# Side-chain edits in a minibinder against a bacterial sulfurtransferase

The site on this bacterial sulfurtransferase posed a problem of mixed chemistry. Nonpolar side chains lay among charged residues and exposed loop backbone, so a binder had to cover greasy surface while accommodating polar groups that would otherwise face water. All structures were predicted, and effects on binding were scored by computer rather than measured.

Target sequence: MQLELGDGKIIALSEAGWLEELGEWSEEVAHGIAVNEKLEALTPEHWDIINTARDYFEEFGTVAEPRVFSKIMKKKYGADRSSSKYIYALFPYGLIKSANKIAGLPRPKGCS

Starting 67-residue binder: SEDEEAFAREVERFAFESDLDFREYMALHAGLLEALDNGIDDPEVFRRIKRATKEEFDALRALEAAQ

The two are predicted to dock like this:
């Protein structure tokens, strides 16, 4: 599966739509994946979640578990921006299958 | 709570696969969740938890590979 950027660069995605080369991620790549995932736009609230997920991965070398992620979001943005309802309203398939994919993070091991 | 149940359901879909790497991921995050619940968000504490978890699961992988 492929994503073509505005400058003609081709980005490799897996059959399931995950970024194959993690170092090729950019905001343009994130928008392309979001379109594949049928999101209309990435709002500032989407970017808060995406950036938090990427910062976590950079620091700990693994993707955040949803309950841990929720507590991090609560600390950064407050309780009203950390609930499952809040996250699923922005990312229909949640953190693991939706937000992490758009953030260009690895698919969790054990997920086929 | 509803939030915890929703988050647990998201993780349960991945827990159906028998994989020591996935179980290590879950064990790590149970430890991090406990630390966060006790008000500890120090990255050094998190790195120690990660290190201890990895050591445990490396030992389990060695046992499983011997079968």
């Amino acid at each position: 599966m492929q994503l073509e950027l505005g400058d003609g660069k081709i980005i490799a995605l897996s059959e399931a739509g995950w970024l194959e080369e993690l170092g090729e991620w950019s905001e343009e790549v994130a928008h392309g994946i979001a379109v594949n995932e049928k999101l209309e736009a990435l709002t500032p609230e989407h970017w808060d979640i995406i950036n938090t997920a990427r910062d976590y991965f950079e620091e700990f070398g693994t993707v955040a578990e949803p309950r841990v992620f929720s507590k991090i979001m609560k600390k950064k943005y407050g309780a009203d921006r950390s609930s499952s309802k809040y996250i699923y309203a922005l990312f229909p398939y949640g953190l693991i299958k939706s937000a992490n994919k758009i953030a260009g993070l690895p698919r969790p091991k054990g997920c086929s | 709570s509803e939030d915890e149940e929703a988050f647990a359901r998201e993780v349960e879909r991945f827990a159906f696969e028998s994989d020591l790497d996935f179980r290590e991921y879950m064990a790590l995050h149970a430890g991090l969740l406990e630390a966060l619940d006790n008000g500890i968000d120090d990255p050094e504490v998190f790195r120690r938890i990660k290190r201890a978890t990895k050591e445990e699961f490396d030992a389990l992988r060695a046992l499983e590979a011997a079968q």

In the starting model, binder helix 1 lay against target P66, S84 and I96, helix 2 ran past target E65, V68 and K71, and helix 3 met target F60. Each design was made from, and compared with, the best one so far, called the parent. Edits always refer to binder positions.

## 1. F7D

F7D scored level with the parent and was not kept. In helix 1, phenylalanine had rested against target P66, R67, S70, S84 and I87. Aspartate still touched P66 and hydrogen-bonded to S84, while binder D3 lost its bonds to that serine. The new polar contact may have offset the lost packing.

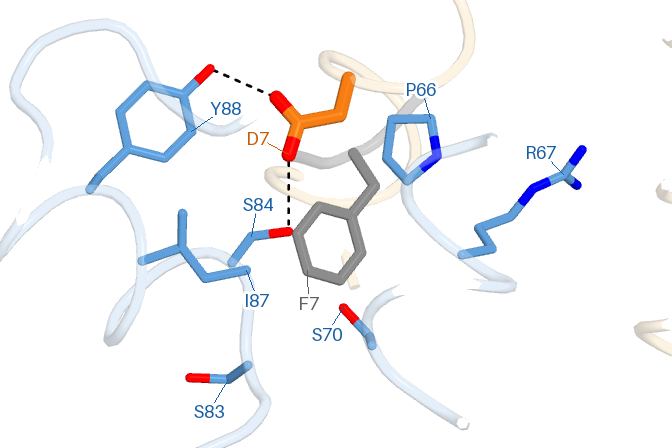
F7D near target P66, S84 and I87, with the old side chain gray, the new one orange and target residues blue. The close-ups each come from a single predicted structure, whose polar contacts are dashed; only those that persist from model to model count as bonds in the text.

## 2. F7S and D37W

Together, F7S and D37W scored far below the parent. The binder could not be placed reliably, leaving its new contacts unknown. Serine removed the helix 1 ring, and tryptophan removed the helix 2 charge that had paired with target K71. Either loss could have contributed.

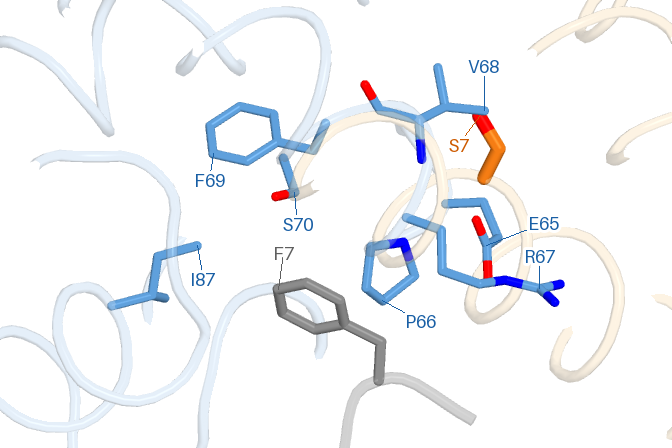
F7S laid onto the parent's pose, beside target P66, R67, S70 and I87.

## 3. F14E and Y25S

The design with F14E and Y25S scored far below the parent. Binder loop residue F14 had contacted target I96, K97 and C111, while Y25 in helix 2 had hydrogen-bonded to the backbone of target A64 and E65. With both rings replaced and no dependable model of the complex, their effects could not be separated.

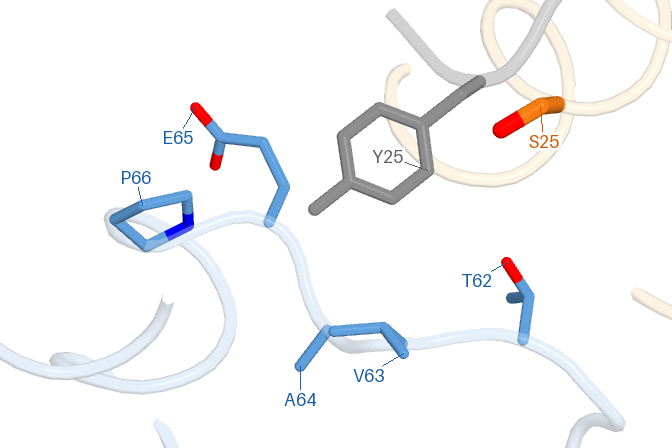
Y25S beside target V63, A64 and E65.

## 4. Y25V

On its own, Y25V scored below the parent. Tyrosine had both packed against target V63 and E65 and bonded to the neighboring backbone. Valine is shorter and has no hydroxyl, so it probably could not fill that double role, although its placement was uncertain.

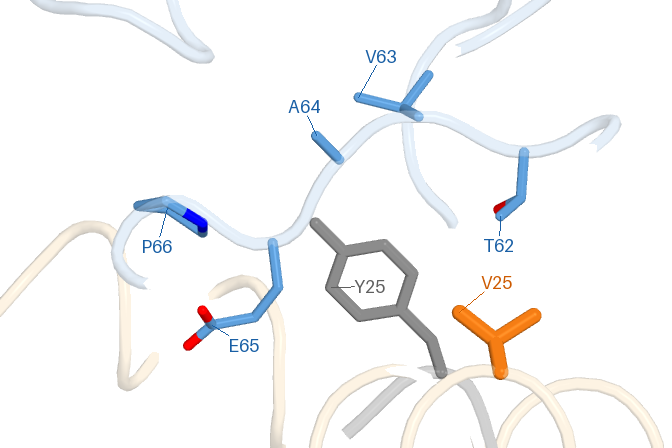
Y25V beside the target segment from T62 to P66.

## 5. E4D, A15H and L32I

Combining E4D, A15H and L32I gave a design that scored above the parent and replaced it. Binder positions 4 and 15 had lacked steady contacts; now D4 grazed target R67 and H15 lay against target R107. In helix 2, I32 settled onto target V68, which leucine had only brushed.

Elsewhere, binder Y25 gained a bond to the target V63 backbone, binder E10 traded bonds to target Y88 and L95 for one to K97, and binder D21 lost its salt bridge with target K109. Closer packing may have helped, but no single edit could be credited.

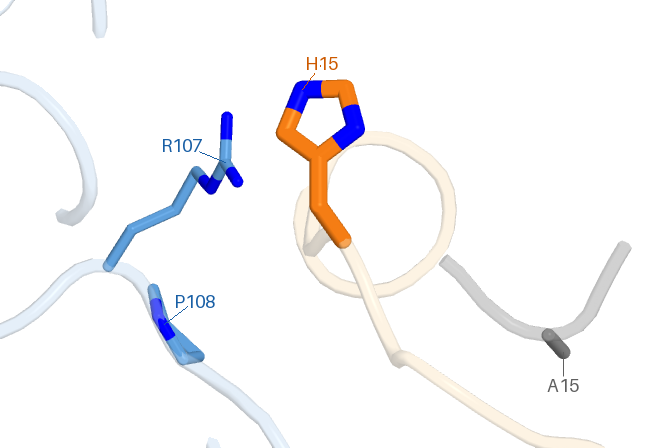
A15H near target R107 and P108, with the old binder laid onto the new pose.

## 6. D3S and E10T

D3S with E10T scored below the parent. Both edits removed acids from helix 1, where D3 had hydrogen-bonded to target S84 and E10 to the backbone of target K97. Shorter, neutral side chains may have failed to reach these partners, but the predicted complex was too uncertain to confirm this.

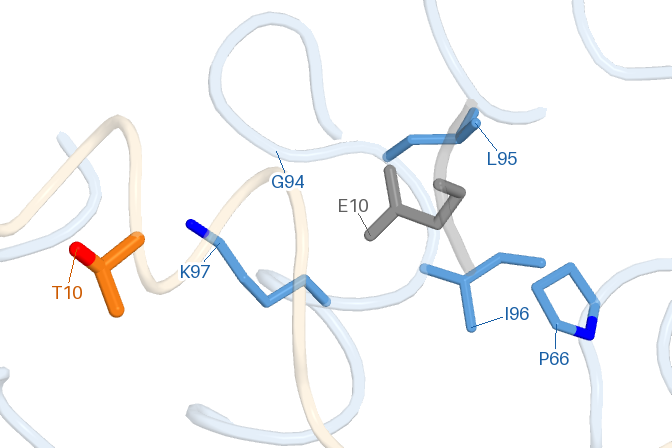
E10T laid onto the parent's pose, near target L95, I96 and K97.

## 7. F16Y and E17S

The loop edits F16Y and E17S scored above the parent, and both were carried forward. Binder F16 had packed against target K109 and G110, and binder E17 had formed a salt bridge with that lysine. Afterwards, tyrosine made no steady contact and serine only skimmed the lysine.

These local losses did not explain the gain. One possible contribution came from binder E10, which gave up target K97 and recovered its hydrogen bonds to target Y88 and the L95 backbone.

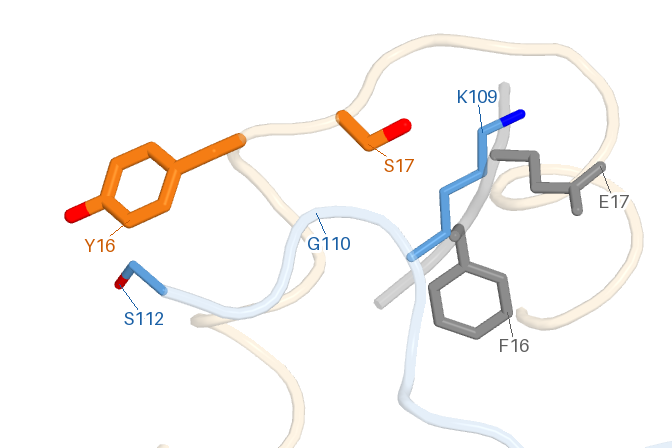
F16Y and E17S near target K109 and G110, with the old binder laid onto the new pose.

## 8. H15A and Y16F

With H15A and Y16F, the design scored below the parent. Neither loop residue had held a steady contact in that parent. A15 now made a backbone hydrogen bond with target K109, and F16 lightly touched target P108 to G110, while binder F14 lost target C111. The contacts offered no clear reason for the decline.

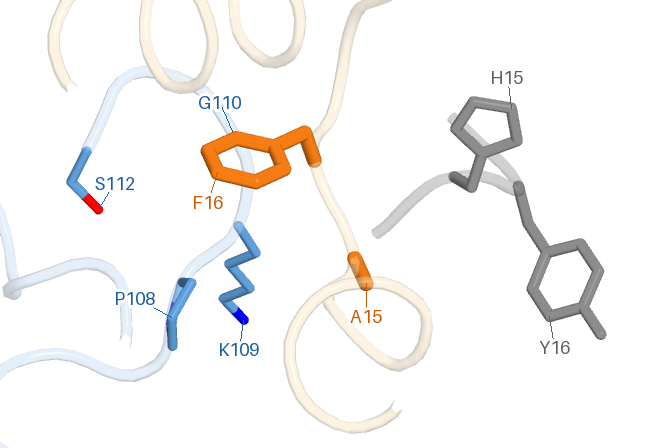
H15A and Y16F near target P108, K109 and G110, with the old binder laid onto the new pose.

## 9. D4Q, F7A and Y25K

D4Q, F7A and Y25K together scored far below the parent. No trustworthy arrangement of the complex emerged. Binder D4 had only grazed target R67, whereas the two rings had covered target V63, E65, P66 and I87 between them. Their removal seemed the likelier cause, though it was not isolated.

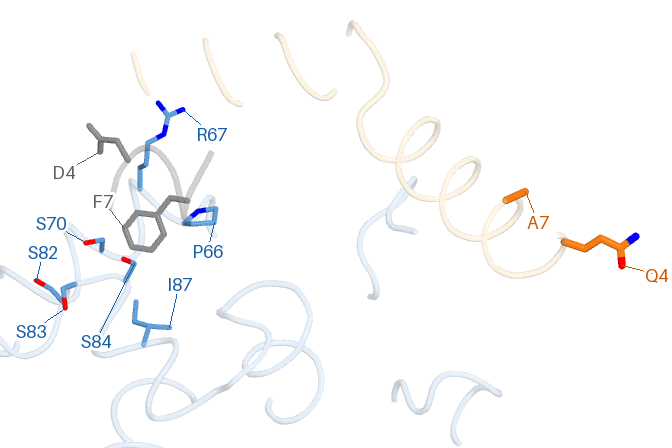
F7A and D4Q laid onto the parent's pose, near target P66, R67 and S84.

## 10. F7I

The single edit F7I scored far below the parent. Phenylalanine had spanned target P66, S84 and I87, but the isoleucine variant could not be positioned with confidence. Because aspartate had been tolerated in an earlier parent, hydrophobicity alone did not explain this position. Isoleucine perhaps supplied neither the ring's flat surface nor the acid's compensating hydrogen bond.

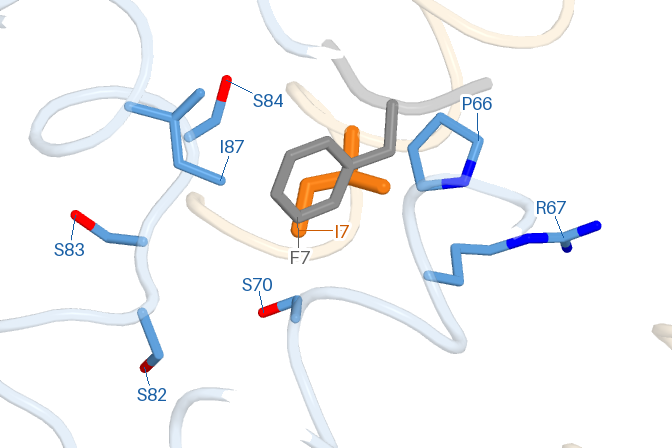
F7I among target P66, R67, S84 and I87.

## 11. F14E and Y16F

Pairing F14E with Y16F produced a design that scored far above the parent and succeeded it. Binder F14 had lain against target I96, P108 and C111, whereas glutamate made no steady contact. The restored F16 just reached target K109.

Direct contacts did not account for the gain. Glutamate may have suited a solvent-exposed loop, or been drawn at a distance to target lysines such as K97. Its presence here also suggested that Y25S had been the liability in design 3.

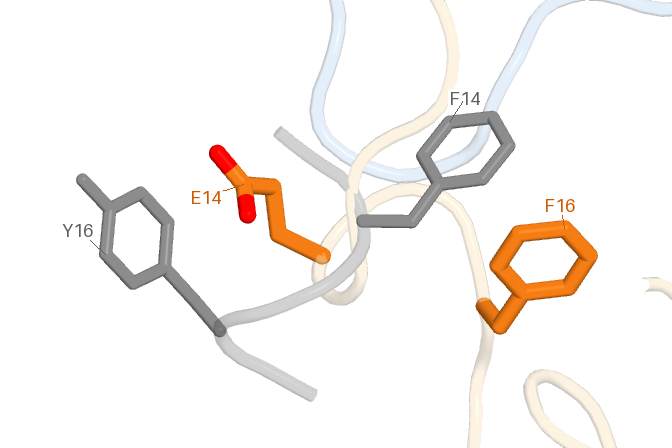
F14E and Y16F, with the old binder laid onto the new pose and no target residue close enough to draw.

## 12. E14Y and Y25F

E14Y plus Y25F scored far below the parent. Unlike glutamate, Y14 leaned on target I96 and P108. F25 still touched target E65 but lacked the hydrogen bonds tyrosine had made to the backbone of target V63, A64 and E65. The missing hydroxyl was a plausible cost, confounded by the loop edit.

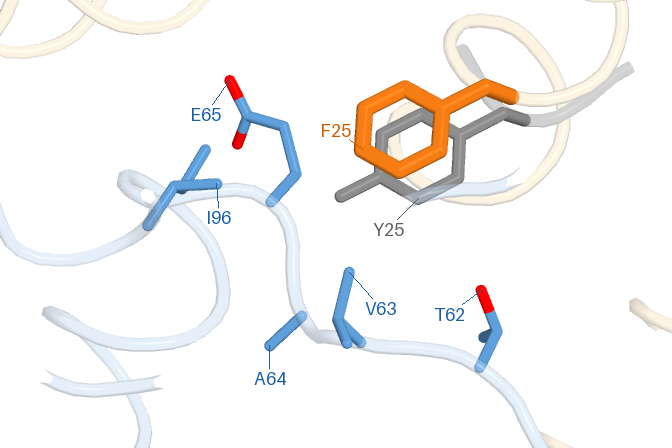
Y25F beside target V63, A64, E65 and I96.

## 13. E14Y

Made alone, E14Y scored far below the parent. Where glutamate had held no steady contact, tyrosine packed against target I96, K97 and C111 and bonded to the K97 backbone. An acid thus appeared more valuable here than added contact. This edit could also have sufficed for the drop in design 12, leaving the cost of Y25F unresolved.

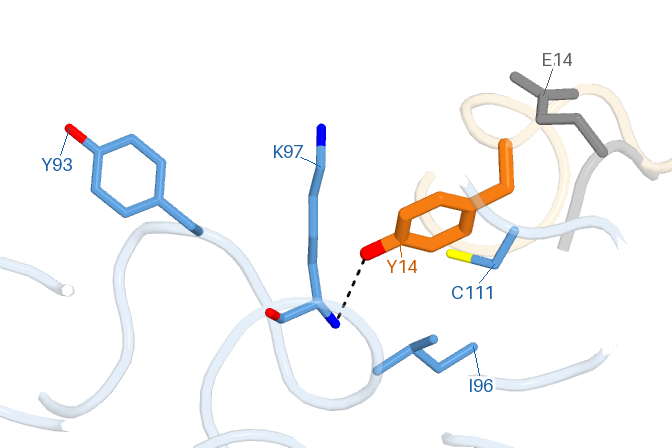
E14Y near target I96, K97 and C111, with the old binder laid onto the new pose.

## 14. D3L and D4W

Introducing D3L and D4W left the design scoring far below the parent. At the start of helix 1, leucine exchanged aspartate's hydrogen bonds with target S84 for packing against target K85 and Y88. Tryptophan lay on target R67, previously only grazed, and bonded through its backbone to target S84. The added bulk apparently did not repay the loss of acids near basic target residues.

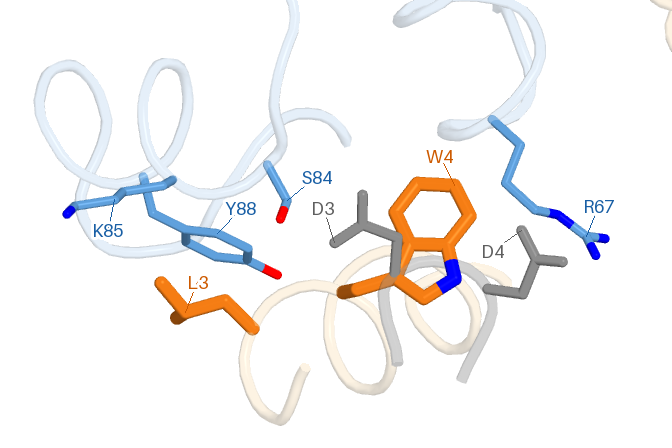
D3L and D4W near target R67, S84, K85 and Y88, with the old binder laid onto the new pose.

## 15. E14N and F46H

A design carrying E14N and F46H scored far below the parent. Asparagine settled against target I96, K97 and C111, much as tyrosine had. In helix 3, the more polar histidine kept phenylalanine's contact with target F60, while binder Y25 lost its bonds to target V63 and A64. The result fitted a preference for negative charge at position 14, although F46H could have contributed.

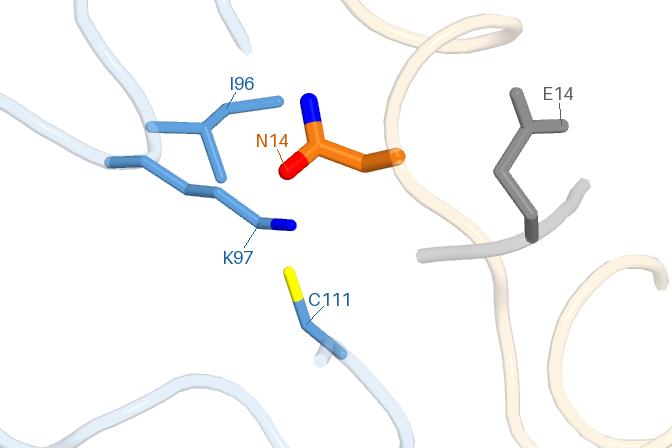
E14N near target I96, K97 and C111, with the old binder laid onto the new pose.

## 16. H15D

H15D scored above the parent and was retained. Histidine had touched target P108 and shared a backbone hydrogen bond with target K109. Aspartate kept only the proline contact, and binder Y25 now reached that proline too. Another loop acid may have complemented the nearby target K97, R107 and K109, though it formed no salt bridge.

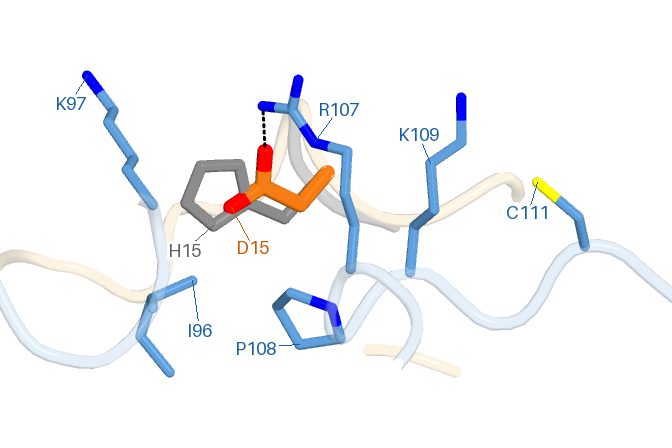
H15D near target K97, R107, P108 and K109.

## 17. I32L and F46A

I32L with F46A scored far below the parent. Binder I32 had packed against target V68, and binder F46 against target F60; the variant had no reliable placement. Removing the ring probably weakened the predicted hold of helix 3, but the altered branching at position 32 could also have mattered.

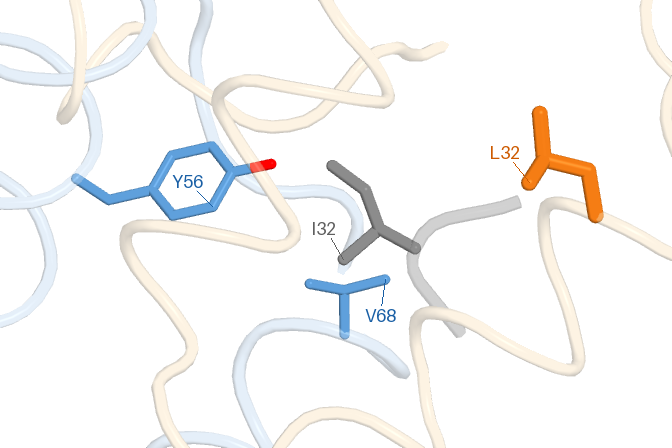
I32L laid onto the parent's pose, near target Y56 and V68.

## What the predictions favored

The best design overall was design 16, which scored far above the start and had a confidently predicted interface. Its net edits were E4D, F14E, A15D, E17S and L32I.

Final binder: SEDDEAFAREVEREDFSSDLDFREYMALHAGILEALDNGIDDPEVFRRIKRATKEEFDALRALEAAQ

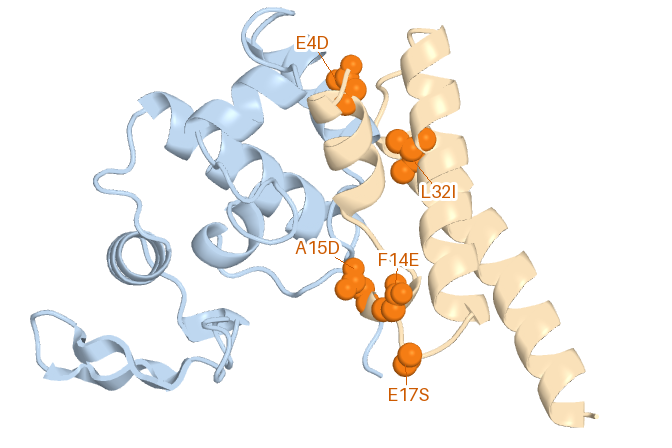
The whole final complex, with the target pale blue, the binder pale orange and side chains that differ from the start as orange spheres.

The predictions favored tyrosine at binder position 25, bonded to the target backbone from V63 to E65, and phenylalanine at 7, against target P66, I87 and Y88, although aspartate was tolerated there in the starting design. Evidence from combined edits also supported keeping glutamate at 10 for target Y88 and the L95 and I96 backbone, isoleucine at 32 for target V68, aspartate at 37 for target K71, and phenylalanine at 46 for target F60. Binder H29, L33 and L36 lined the same interface but were never varied.

Around this core, the predictions preferred acids at binder positions 14 and 15 and, less separably, 3 and 4. They disfavored isoleucine at 7, short side chains at 25, and bulky or neutral replacements for these outer acids, even when the replacements touched more of the target.